Nanobody variants against a Paraburkholderia LmbE family protein

A loop phenylalanine marks the site on this LmbE family protein from Paraburkholderia, offering both its ring and its backbone to a nanobody. The structures and binding effects described here may be plausible, but all are computed and none is measured.

Target sequence: MESNQRLLVISPHLDDAVLSCGLLLAAHPGTVVCTVFTAPPAENITTDWDRAAGFADAFEAMRTRQAEDREALGLLSALPVHLLFRDAQYHASPGADELMTALSQIVAHAKPTRVLMPLGLFHSDHVMVANACLALMRRQPATRFIAYEDVPYRRMSGVVQERLCDLAKRGYAADAPHALDVPGTTQHERMKRAALDAYRSQLRAFGPEGQASLFSPERYWQLGRDESSRHPQSA

Starting nanobody: QLQLVESGGGLVQAGGSLRLSCTASGSMYDVGWFRQGPGKEREFVANIGYDGGLTNYADSVKGRFTISRDNAKNTLYLQMNSLKSEDTAVYYCAVSAGYYSPAPVWGKGTRVTVSS

Numbering is sequential along each chain and follows no antibody scheme. The phenylalanine is target F122, which meets binder F34 and N47. Binder D30 lies against the adjacent target residues H123 and S124. In the binder's CDR3 loop, Y99 and Y100 reach a region lined by target H13, W49, R65 and D87, while P102 rests on a largely nonpolar patch.

Trial 1 combines L54H and S96M, and predicted binding is stronger. Binder H54 touches target S124, as the leucine does. Where binder S96 only grazes target F122, the longer methionine lies against both F122 and Y153. Its flexible, nonpolar chain suits aromatic rings and may explain the gain, although the two changes are not separated. Both enter the parent sequence, the best design so far.

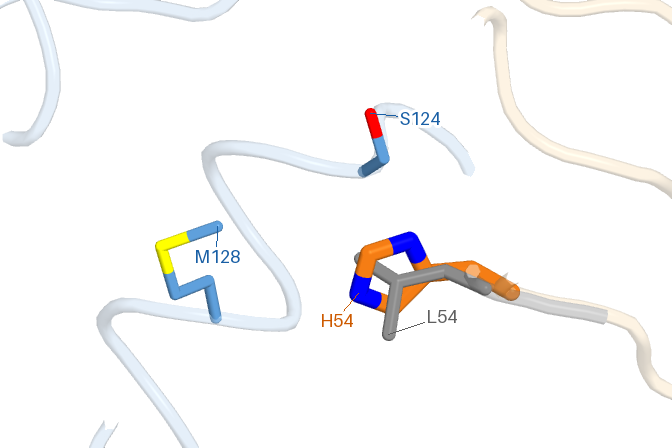
L54H beside target S124 and M128, with the old side chain in gray, the new one in orange and target residues in blue. In every panel, a dashed line is a polar contact in that particular model; the discussion ignores those that don't recur across predictions.

Trial 2 makes D30Y and M96S, a pair predicted to be strongly deleterious. In the parent sequence, D30 hydrogen bonds to the side chain and backbone of target S124, and M96 covers target F122 and Y153. The variant has no reliably modelled placement, so disruption of these contacts is only an inference.

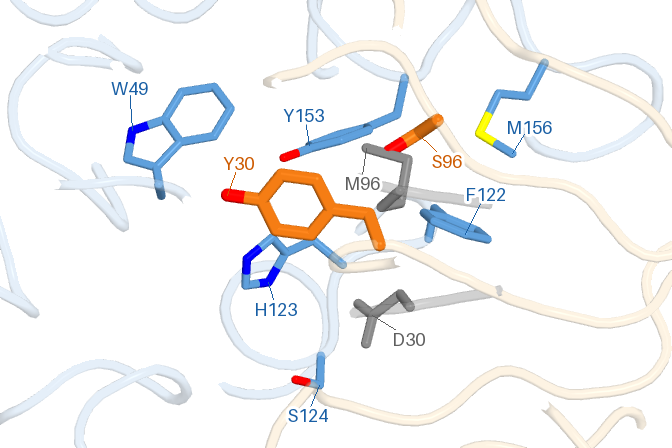
D30Y and M96S with target F122, H123, S124 and Y153.

With Y50A and S101N in trial 3, predicted affinity decreases sharply. Binder Y50 only brushes target A88, H91 and S124, while binder S101 makes a backbone hydrogen bond to target Y153. Asparagine might alter the loop shape behind that bond, but the new complex is too uncertain to implicate either change.

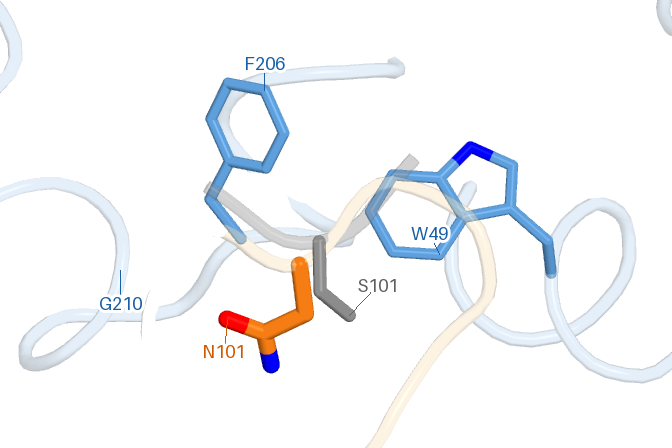
S101N near target W49, F206 and G210.

Trial 4 introduces D30S and Y100R, which are predicted to impair binding. Binder S30 retains only the hydrogen bond to the backbone of target S124. Binder R100 trades the tyrosine's hydrogen bonds with target R65 and D87 for salt bridges to D15 and D16 and hydrogen bonds to Y153 and Q202, and the nanobody shifts. The arginine also sits near the positive charge of target R65. That repulsion, the reduced contact at binder position 30, or both may outweigh the new bonds.

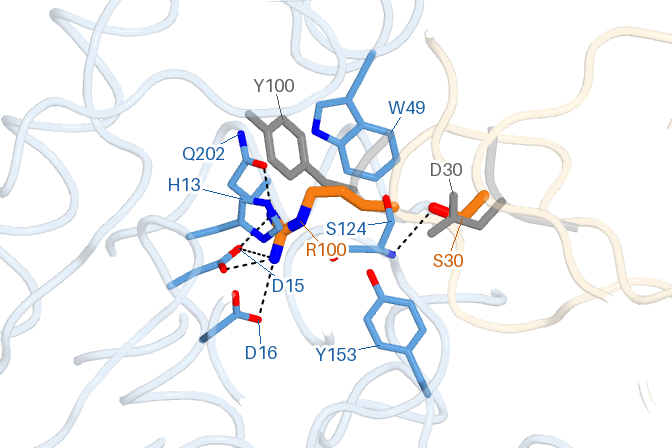
Y100R and D30S with target D15, D16, S124, Y153 and Q202.

Trial 5, P102Y alone, is expected to reduce affinity. Binder P102 nestles among target P152, F206, G210 and L214. The tyrosine variant cannot be placed with confidence. Proline is compact and restrains the backbone, so a large ring here may crowd the patch or let the loop lose its shape.

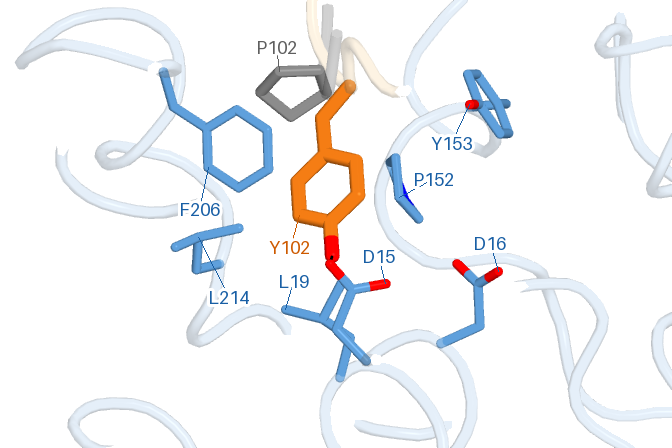
P102Y among target P152, Y153, F206 and L214.

Trial 6 makes Y99R, and predicted binding is weaker. Binder Y99 lies along target D87, A88 and Q89 and hydrogen bonds to A88, H123 and D125. Arginine gives up those bonds and forms a salt bridge to target D87, but also approaches target R65. Neighbouring binder residues Y100 and S101 lose hydrogen bonds too. The salt bridge seems poor compensation for the lost ring and the nearby like charge.

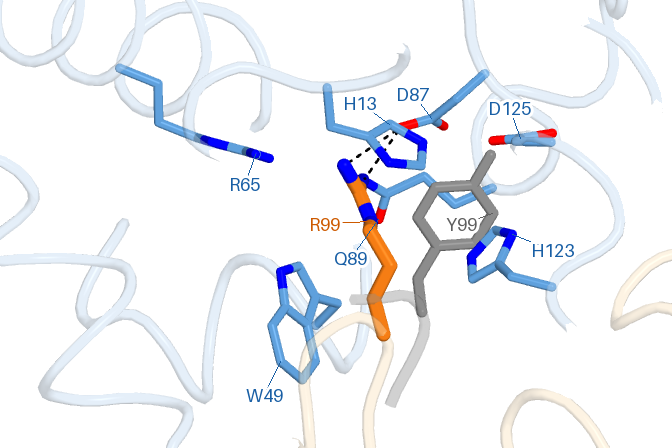
Y99R with target R65, D87, Q89, H123 and D125.

Trial 7 pairs S27G with Y99R and is predicted to impair binding severely. Binder S27 has no persistent target contact, and the variant yields no dependable complex, so contacts do not explain why it fares worse than Y99R alone. Glycine might loosen the loop that carries binder D30.

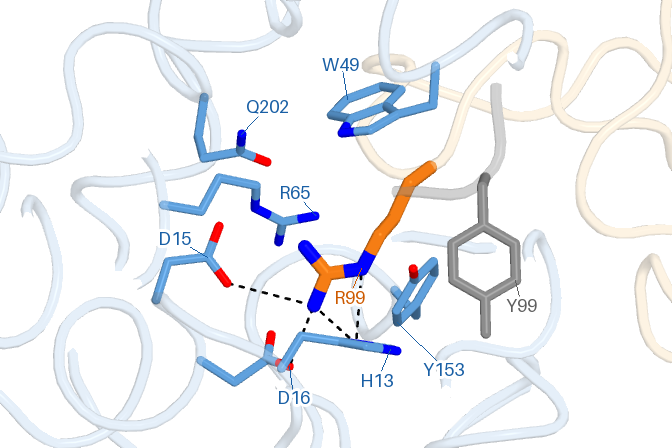
Y99R near target H13, D15, D16, W49 and R65.

In trial 8, Y29I and G98M are expected to reduce affinity greatly. Binder Y29 makes no lasting contact with the target, and G98 just reaches target W49. How the variant would sit is unclear. The original residues may support loop shape, or there may be little room for a side chain at position 98.

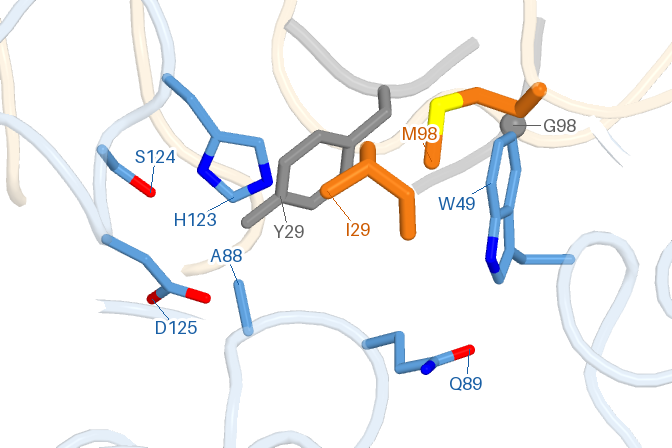
Y29I and G98M with target W49, A88, Q89 and H123.

Trial 9 brings in N47I and S101R, and predicted binding is much weaker. Binder N47 touches target F122 and hydrogen bonds to its backbone, a bond that an isoleucine side chain cannot make. Arginine adds bulk and charge where the binder backbone bonds to target Y153. Either could matter, but no trustworthy structure emerges to distinguish them.

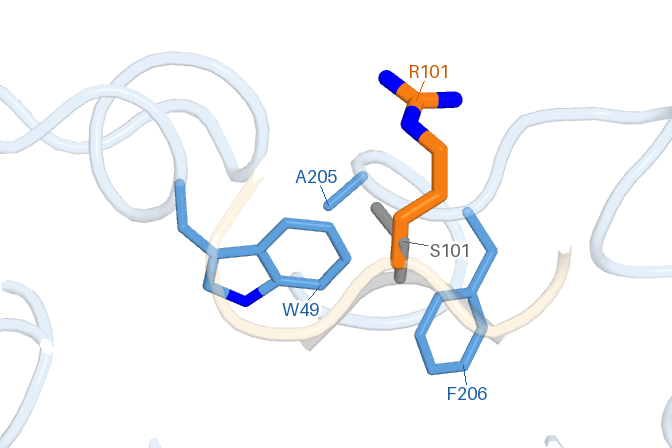
S101R beside target W49, A205 and F206.

Trial 10 makes D30Y by itself, and predicted affinity decreases steeply. This change is therefore enough to produce a loss like that of trial 2. The variant's position is again unresolved, but a bulky tyrosine probably cannot reproduce the short aspartate's fit against target F122 and H123 or its hydrogen bonds to S124.

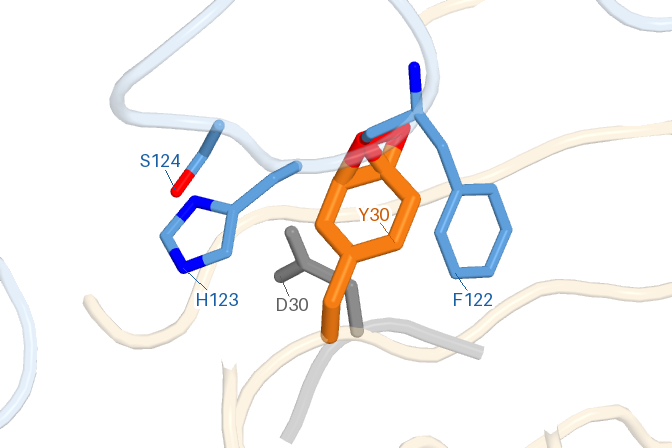
D30Y against target F122, H123 and S124.

Trial 11 makes Y100N, which is predicted to be strongly beneficial. Binder Y100 contacts target H13, W49 and R65 and hydrogen bonds to R65 and D87. Asparagine stays against target W49 and hydrogen bonds to H123 instead, while binder Y99 gains contact with W49. A small, neutral, polar residue may let the loop settle more comfortably in this charged region. Y100N joins L54H and S96M in the parent sequence.

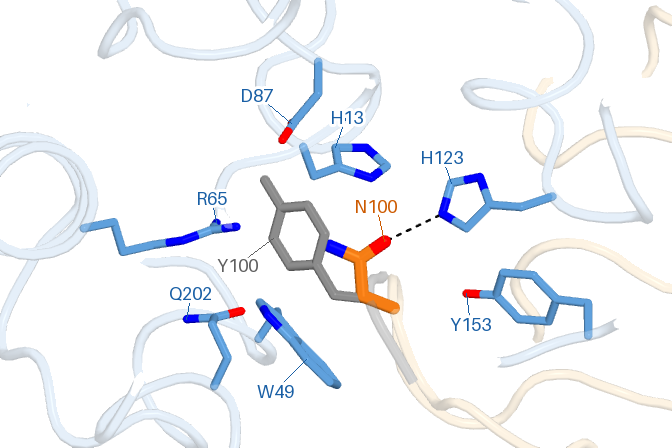
Y100N with target H13, W49, R65, D87 and H123.

Trial 12 combines N47Y, M96S and N100R, and predicted binding is far weaker. In the parent sequence, N47 and M96 both touch target F122, and N100 bonds to target H123. No convincing arrangement is found for the variant. Crowding at binder position 47, lost packing at 96 and positive charge near target R65 are all possible causes.

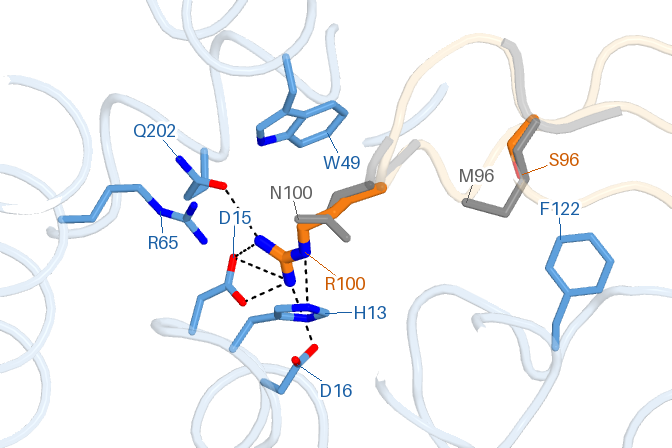
N100R and M96S with target D15, D16, W49, R65 and F122.

Y50P, Y99F and P104V, made together in trial 13, are predicted to improve binding. Binder P50 gives up the tyrosine's contact with target H91 and only skims A88 and S124. Binder F99 keeps the ring contacts and the backbone hydrogen bond to target H123 but loses the bonds to A88 and D125, suggesting that the hydroxyl is dispensable. Binder V104 meets target M156, as proline does. Elsewhere, binder D30, S101 and A103 gain contact with target F122, W49 and E209, respectively. No single change can be credited, and all three enter the parent sequence.

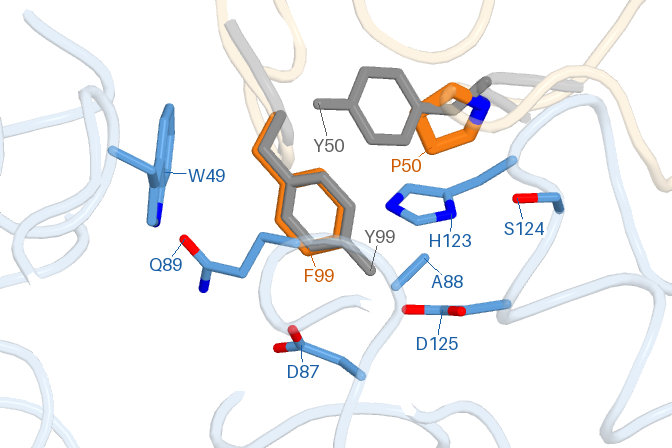
Y99F and Y50P with target W49, A88, Q89, H123 and S124.

Trial 14 makes G98F and S101E, and the pair is predicted to be highly deleterious. Binder F98 presses against target D48 and W49, where glycine hardly reaches W49. However, binder E101 has less contact with W49 than serine does, and binder N100 loses its hydrogen bond to target H123. The added ring contact may come at the cost of the loop's fit.

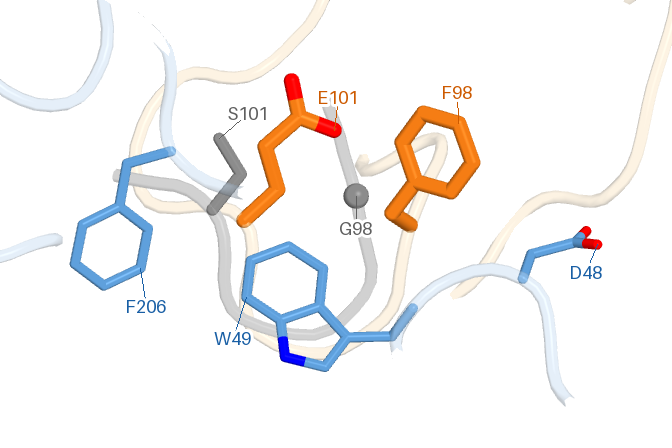
S101E and G98F beside target D48, W49 and F206.

The best design overall is that of trial 13, carrying Y50P, L54H, S96M, Y99F, Y100N and P104V. Its interface is modelled with confidence, and its predicted binding is much stronger than that of the starting nanobody.

Final sequence: QLQLVESGGGLVQAGGSLRLSCTASGSMYDVGWFRQGPGKEREFVANIGPDGGHTNYADSVKGRFTISRDNAKNTLYLQMNSLKSEDTAVYYCAVMAGFNSPAVVWGKGTRVTVSS

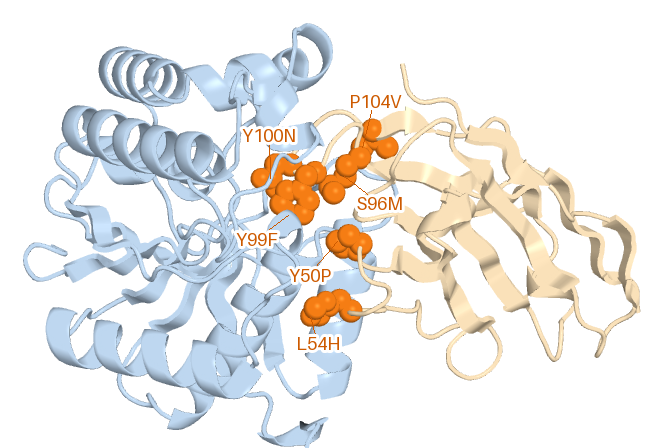
The whole final complex, with the target in pale blue, the binder in pale orange and side chains that differ from the start as orange spheres.

The predictions favor a binder that closely covers the target loop from F122 to S124, with a short hydrogen-bonding aspartate at binder position 30, an asparagine at 47 and nonpolar side chains such as F34 and M96. In CDR3 they favor an aromatic ring at 99, a small neutral amide at 100 and a compact proline at 102 against target P152, F206 and L214. Around this core, binder V104 contacts target M156, and binder D59 and K62 form salt bridges to target K169 and D166, though no trial tests those bridges.

The predictions disfavor tyrosine at binder positions 30 and 102, and arginine near target R65 even when it gains a salt bridge. Bulky or charged residues at 98 and 101 also look best avoided, although that evidence comes only from combined changes.